# Mutating a minibinder against Skt5p

The binder covered a mostly helical surface of Skt5p from Rhizophagus irregularis, where leucine, methionine and aromatic side chains lay among polar groups and loops offering hydrogen bonds.

Target sequence: MCNLGNCYRNGISVKKDYNKAFKLFKQSAEGGYSGGIMMLGYCYNNGIGTKIDKQKAFELYQNAANLGDNVAQNNLALMYEKGDGIAKDIDKAIYWYEKSAKQGYELAKNNLSNLQKKINNL

Starting minibinder, 63 residues: MKKLTKEEFKDKIDEVVNNKDLSYSEKTSKASELVSQLGEDDPDDIIQAIIFARGPLVELQMQ

Predicted complex (target, then binder):
Amino acid sequence: MCNLGNCYRNGISVKKDYNKAFKLFKQSAEGGYSGGIMMLGYCYNNGIGTKIDKQKAFELYQNAANLGDNVAQNNLALMYEKGDGIAKDIDKAIYWYEKSAKQGYELAKNNLSNLQKKINNL
Amino acid sequence: MKKLTKEEFKDKIDEVVNNKDLSYSEKTSKASELVSQLGEDDPDDIIQAIIFARGPLVELQMQ
């Protein structure tokens, strides 16, 4: 099987190895690495090498976000904004978007701006 | 908004991964921006791009 970095190609014939990806991210997460914890959460959120489990994804994103992973902070904010697997909480969504945006994550800046526009239009 | 080709995306990810002047957080931010610039619409292609971009960073963190 190819390395994760070598499986992506320009074109159509993408060889999927979600089980290998899941195992890598799980190993990293068990070692306490924030990147692995975030990506394992992404796997549970999207059913990559596992069944979808939004509660587990939330717990993993929260862990990685507390460790400072800016992508996890944005993804956690999205879960709070939408009530995805957890109770909707706009104040917590804003809090975590702001944390991610302060680290320079442009998607979080955009998401925060869009959320604030929605609030102002209500 | 500028779209990257898949070849450009792969090259830019390799540059980010190997850039010794970037912190891990800077690498993750840049990798995520590059995924967004790819402009894929198919959910499976988006997932593959994210795994391609983030897998090497996860491996670096474990070293």

All structures and effects described here came from computation, and none from experiment.

At the start, binder helix 3 ran from target Y18 and I48, past F25 and M39, to Y33. Helix 2 met target N70, Q103 and Y105, while helix 1 touched target Y8. Each mutant was made from the current lead, the best design so far, and its mutations were kept only if it outranked that lead.

## S29->N and R54->Y

In summary, S29->N with R54->Y was a predicted improvement. Binder R54 had formed a salt bridge with target D69 and rested on M39. The tyrosine gave up the bridge but packed against target M38, M39 and V71, a nonpolar patch that plausibly suited a ring. Binder N29 exchanged the serine's hydrogen bond to target N70 for one to the E106 backbone, and lay against Y105. Either mutation may have helped, and both entered the current lead.

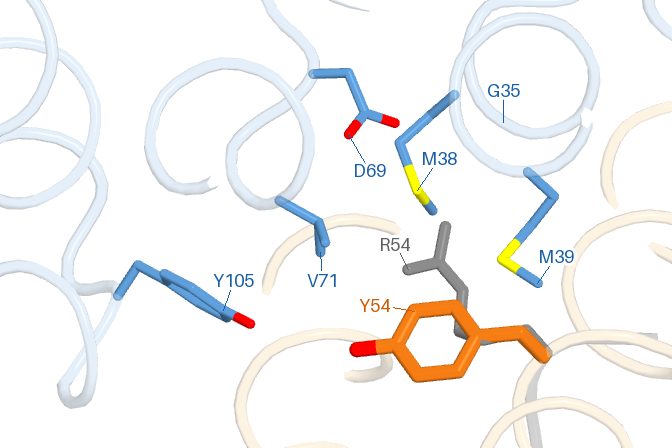
R54->Y, with the old side chain in gray, the new one in orange, and target residues including M38, M39, D69 and V71 in blue. Dashes in these pictures mark polar contacts in a single prediction; the text counts only contacts that most of the models share.

## F52->W and E59->Y

Here F52->W and E59->Y were examined, and predicted binding was diminished. The tryptophan reached target Y8 and R9, but binder Y59 lost the glutamate's packing against target L24 and only grazed N3. That loss may have outweighed the new contact.

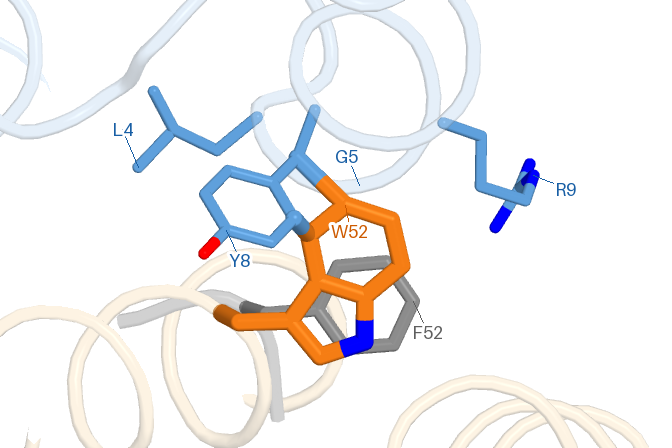
F52->W beside target L4, G5, Y8 and R9.

## I51->L, F52->L and M62->I

With I51->L, F52->L and M62->I, the direction of predicted binding was downward. Binder L51 added target F25 to its neighbours, and binder I62 added a backbone hydrogen bond to target Y33. Binder L52 lost only faint contacts, so the interface offered no clear explanation.

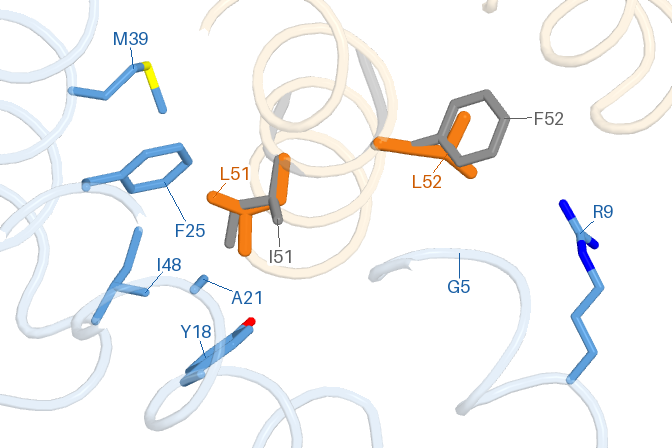
I51->L and F52->L near target R9, Y18, A21, F25 and I48.

## K6->N and A49->I

When K6->N and A49->I were introduced, the computed verdict for binding was impairment. Both engaged target Y8, the asparagine by a hydrogen bond and the isoleucine by packing. Elsewhere, binder N29 traded its bond to the target E106 backbone for bonds to N70 and Q103, a rearrangement that may have offset those gains.

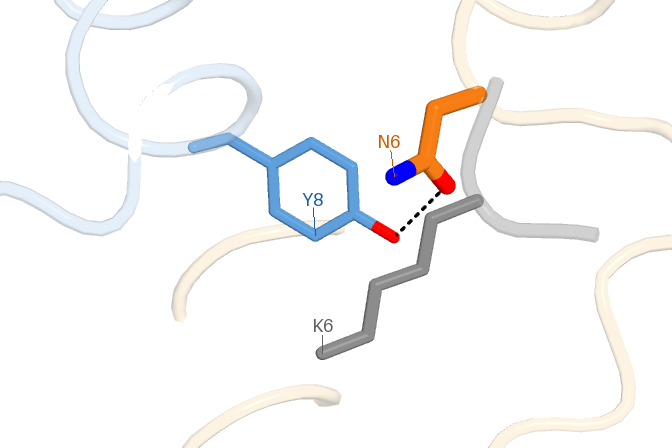
K6->N next to target Y8.

## Q48->L and M62->L

For the Q48->L and M62->L mutant, binding was predicted to deteriorate sharply. Binder L48 lay against target Y8 and Y18, and binder L62 kept the methionine's partners, target S28 and Y33. The contacts did not account for so large a decline.

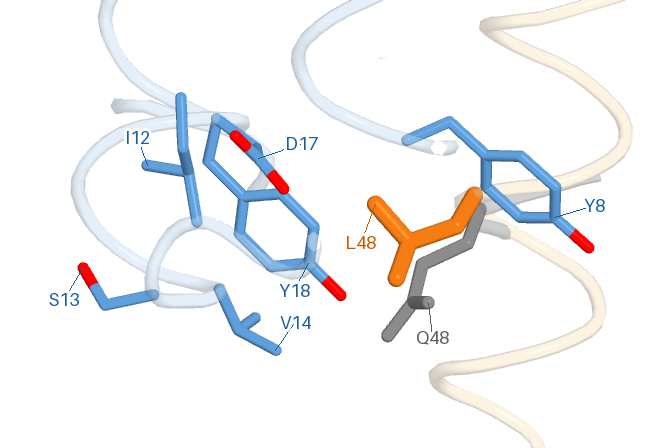
Q48->L among target Y8, V14, D17 and Y18.

## F52->R and E59->D

Modelled binding after F52->R and E59->D was far worse than that of the current lead. The arginine found no stable partner, and aspartate, one carbon shorter than glutamate, scarcely reached target L24. Binder S25 and N29 also lost hydrogen bonds to the target, so the cost may have been spread over two helices.

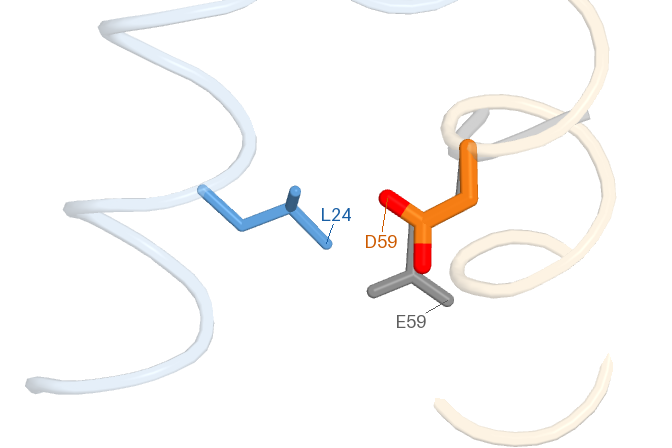
E59->D beside target L24.

## T28->I and Q61->E

T28->I with Q61->E amounted to a large predicted setback. Binder T28 had hydrogen-bonded to target N70 and packed against V71, whereas isoleucine, lacking a hydroxyl, only brushed them. The binder shifted, and its S25 and N29 lost their bonds too. Binder E61 still bonded to target S34 and G35, which suggested that much of the damage lay in helix 2.

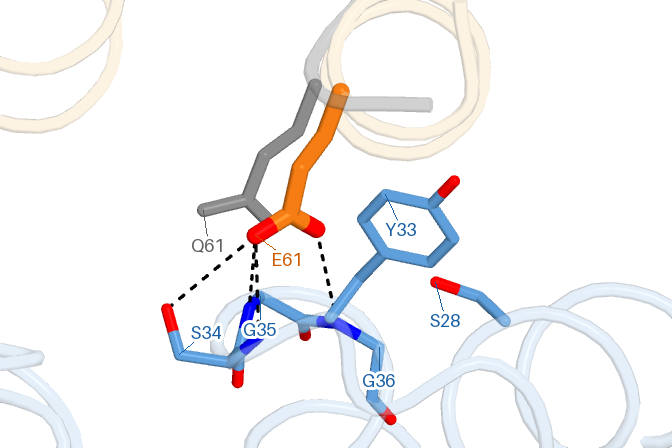
Q61->E with target Y33, S34 and G35.

## S32->A, G55->F and Q61->N

S32->A, G55->F and Q61->N were examined together, and they greatly diminished predicted binding. Binder F55 gained packing against target L4, A21, L24 and F25. However, alanine could not keep the serine's hydrogen bond to target Y105, and the shorter binder N61 lost hold of target Y33, S34 and G35. These losses probably mattered, although the bulky ring may also have been a poor fit.

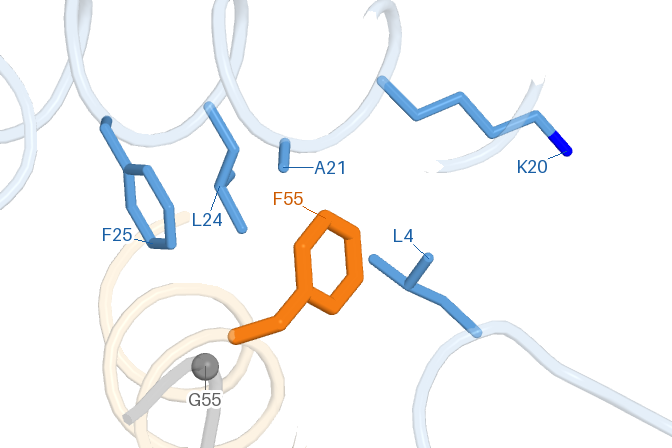
G55->F among target L4, A21, L24 and F25.

## S25->L, I47->V and M62->W

For S25->L, I47->V and M62->W, computed binding moved steeply downward. Binder L25 lay against target N70 and Q103 through Y105, but lacked the serine's backbone hydrogen bond to N70. Binder V47 retained target Y18 and I48, and the tryptophan added target Q27. Touching more residues was not enough, and no single cause stood out.

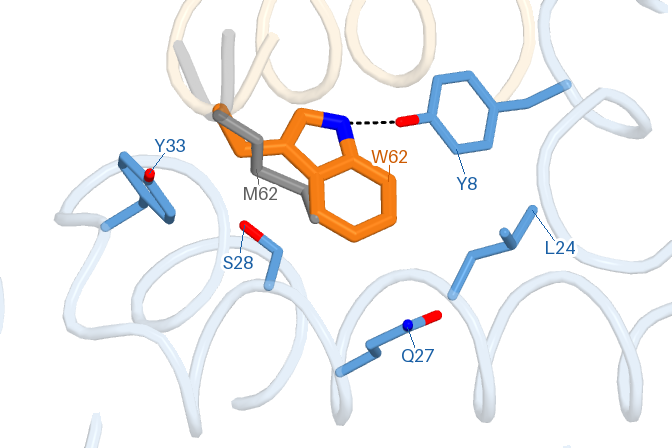
M62->W near target Q27, S28 and Y33.

## K10->W and A49->V

Once K10->W and A49->V were introduced, the predicted verdict was severe impairment. The tryptophan merely skimmed target Y8 and R9, and the valine made no lasting contact. Binder D11 gained a salt bridge to target R9, but binder I50 and Y54 lost packing against target M39 and M38, respectively. A peripheral gain had perhaps come at the expense of the nonpolar centre.

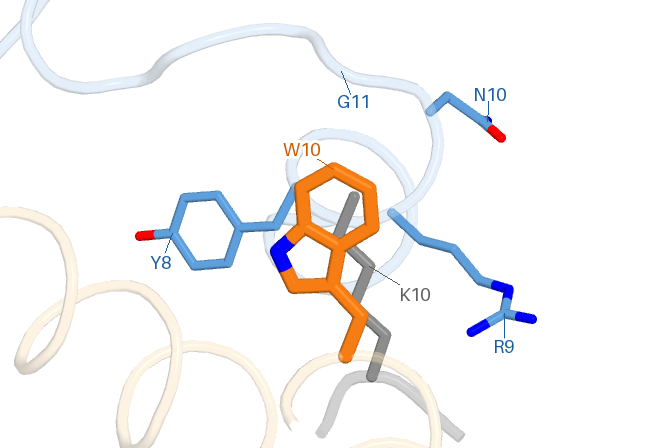
K10->W beside target Y8, R9, N10 and G11.

## D14->W, Y54->F and Q61->V

For the D14->W, Y54->F and Q61->V mutant, binding was expected to deteriorate. Binder W14 stayed off the target, and binder F54 preserved the ring's contacts with target M38, M39 and V71. The valine still touched target Y33 but could not replace the glutamine's hydrogen bonds to S34 and G35, making it the likeliest cause.

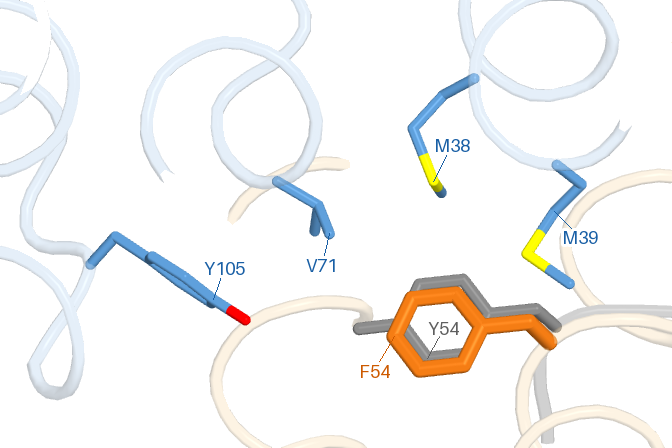
Y54->F against target M38, M39, V71 and Y105.

## Y24->F and N29->F

After Y24->F and N29->F, predicted binding fell far below that of the current lead. Binder F24 settled against target G35, and binder F29 against target G104 and Y105. The asparagine's bond to the target E106 backbone disappeared, as did those from binder S25 and T28 to target N70. Aromatic packing seemed a poor substitute for this polar network.

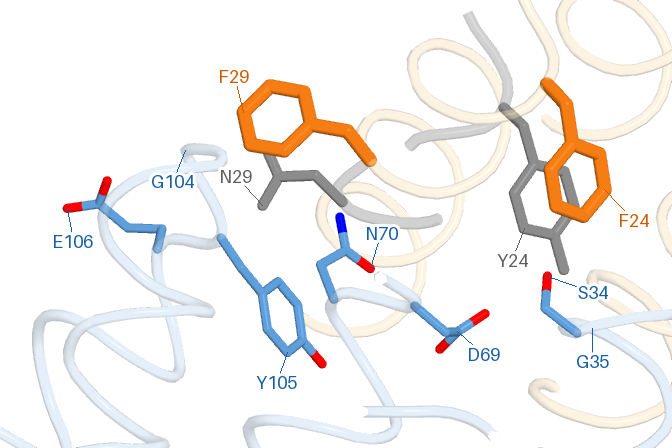
N29->F and Y24->F with target G35, N70, G104, Y105 and E106.

## K10->E and A49->R

The summary for K10->E and A49->R was a computed setback. Neither new side chain held a contact with the target. Binder I50 lost its packing against target M39, so the effect may have been indirect.

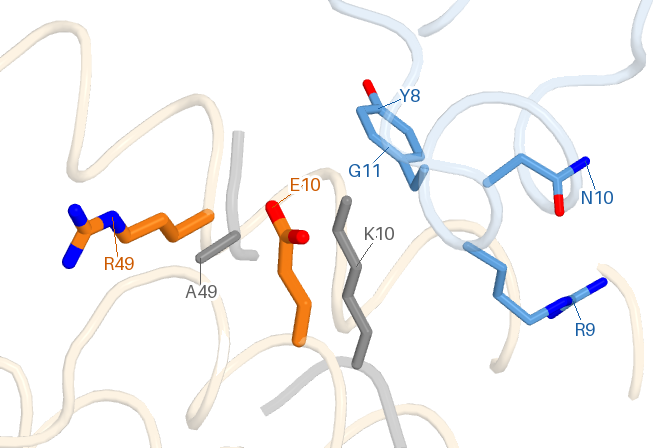
K10->E and A49->R with target Y8, R9, N10 and G11.

## F9->Y and V58->T

Here F9->Y and V58->T were tested, and modelled binding was reduced. Binder V58 had fitted against target F25, G35 and G36. Threonine, similar in shape but polar, touched target L24 and F25 and left the glycines, possibly because its hydroxyl was costly to bury. Binder Y9 made no stable contact, and binder Y54 lost touch with target V71.

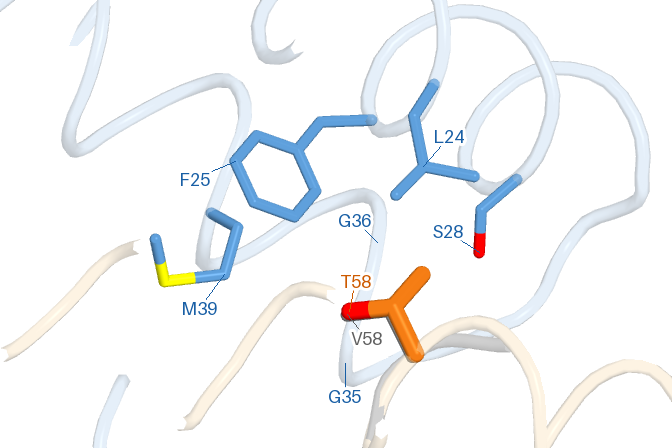
V58->T among target L24, F25, G35 and G36.

## G55->V and M62->Y

With G55->V and M62->Y, predicted binding took a downward direction. The valine packed against target L24 and F25, which glycine had hardly reached. The tyrosine kept target S28 and Y33 and added a backbone hydrogen bond to the latter. These apparent gains left the decline unexplained.

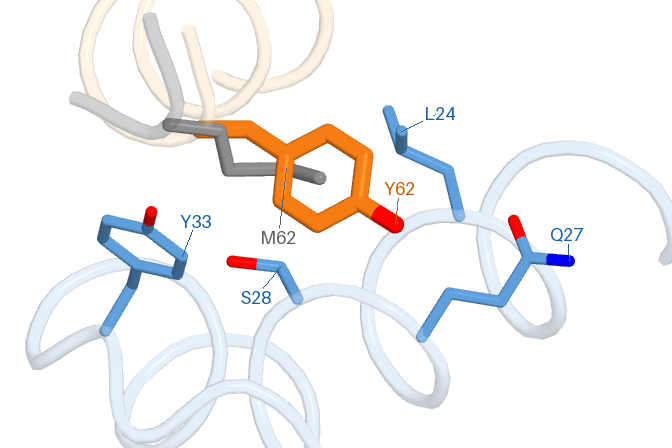
M62->Y near target L24, Q27, S28 and Y33.

## Y24->F and M62->Q

When Y24->F and M62->Q were introduced, the computed verdict for binding was severe impairment. The mutant could not be placed reliably on the target, so its contacts were unknown. A polar amide may have suited target Y33 less well than methionine, but the two mutations could not be separated.

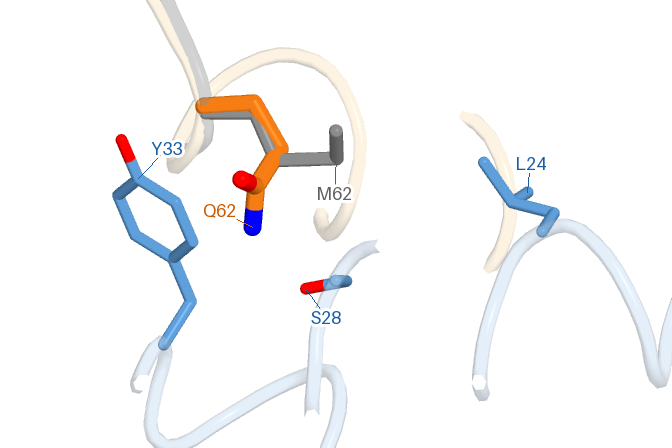
M62->Q laid onto the current lead's pose, with target L24, S28 and Y33.

## E33->A, I47->V and Q61->E

For the E33->A, I47->V and Q61->E mutant, binding was predicted to weaken. The alanine removed a marginal contact with target E106, the valine kept target Y18 and I48, and binder E61 bonded to target S34 and G35. Contacts changed little, though a smaller side chain at binder position 47 or a partly buried charge at 61 could have carried a cost.

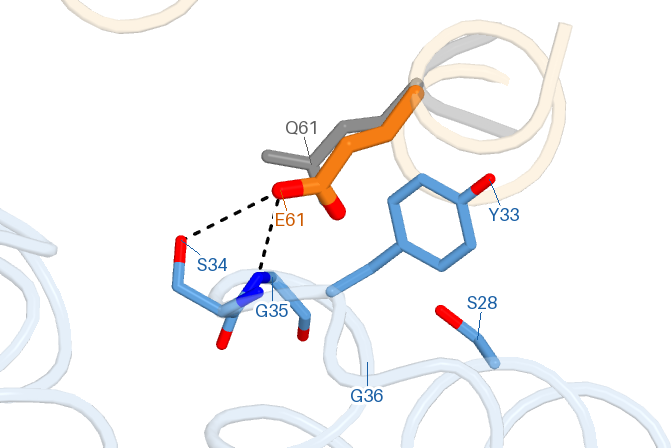
Q61->E beside target S28, Y33, S34, G35 and G36.

## Y54->F, G55->I and E59->I

Predicted binding after Y54->F, G55->I and E59->I was better than that of the current lead. Binder F54 held target M38, M39 and V71 without a hydroxyl. Binder I55 packed against target L24 and F25, where glycine had offered little, and binder I59 replaced a charged neighbour of target L24 with a nonpolar one. Better hydrophobic coverage plausibly outweighed the lost contacts of binder Q48 with target Y8 and binder I51 with target A21. All three mutations joined the current lead, with their separate contributions unresolved.

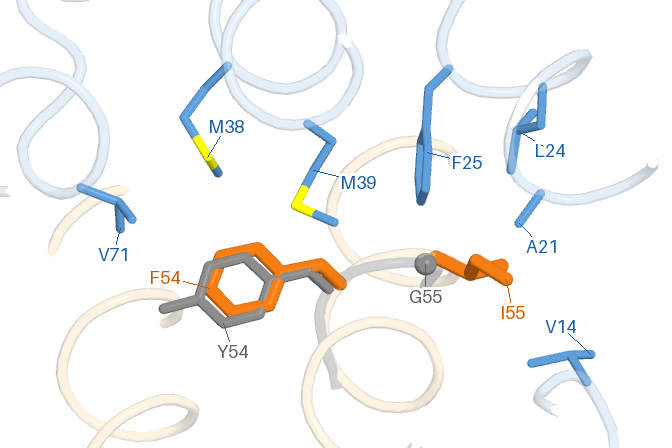
Y54->F and G55->I with target L24, F25, M38, M39 and V71.

## N29->I, D45->E and V58->I

In summary, N29->I, D45->E and V58->I were a predicted setback. Binder I29 lost the hydrogen bond to the target E106 backbone, and binder E45 lost the aspartate's salt bridge to target R9. The larger binder I58 exchanged target G36 for M39. The binder shifted, gaining bonds through S25 but losing that from S32 to target Y105, so several changes may have contributed.

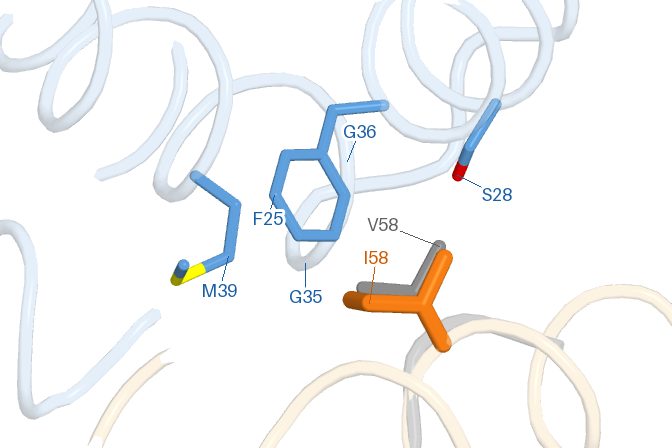
V58->I among target F25, G35, G36 and M39.

## The final design

The best design carried S29->N, R54->F (by way of tyrosine), G55->I and E59->I. It ranked far above the start, and its interface was predicted with confidence.

Final sequence: MKKLTKEEFKDKIDEVVNNKDLSYSEKTNKASELVSQLGEDDPDDIIQAIIFAFIPLVILQMQ

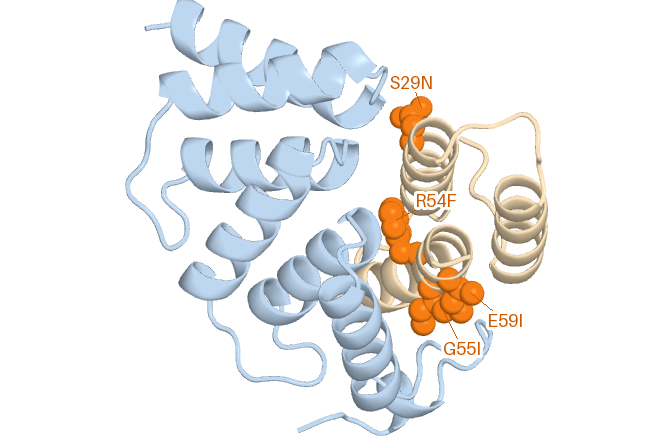
The final complex, with the target in pale blue, the binder in pale orange and the side chains that differ from the start as orange spheres.

## What Skt5p wanted from a binder

The predictions favoured a nonpolar face on binder helix 3. An aromatic ring at position 54 covered target M38, M39 and V71, isoleucines at 55 and 59 covered the target L24 and F25 patch, and valine at 58 fitted against target G35 and G36. Binder I47, I50 and I51 extended this face towards target Y18, Y42 and I48.

Around it, the predictions favoured polar anchors: binder S25 and T28 at target N70, binder N29 and S32 at target E106 and Y105, binder Q61 at target S34 and G35, and binder D45 at target R9.

They disfavoured mutants that traded these anchors for hydrophobic side chains, shortened or charged binder Q61, replaced binder V58 or M62, or added bulk near target Y8. Because every mutant combined mutations, these preferences for individual positions remained inferences.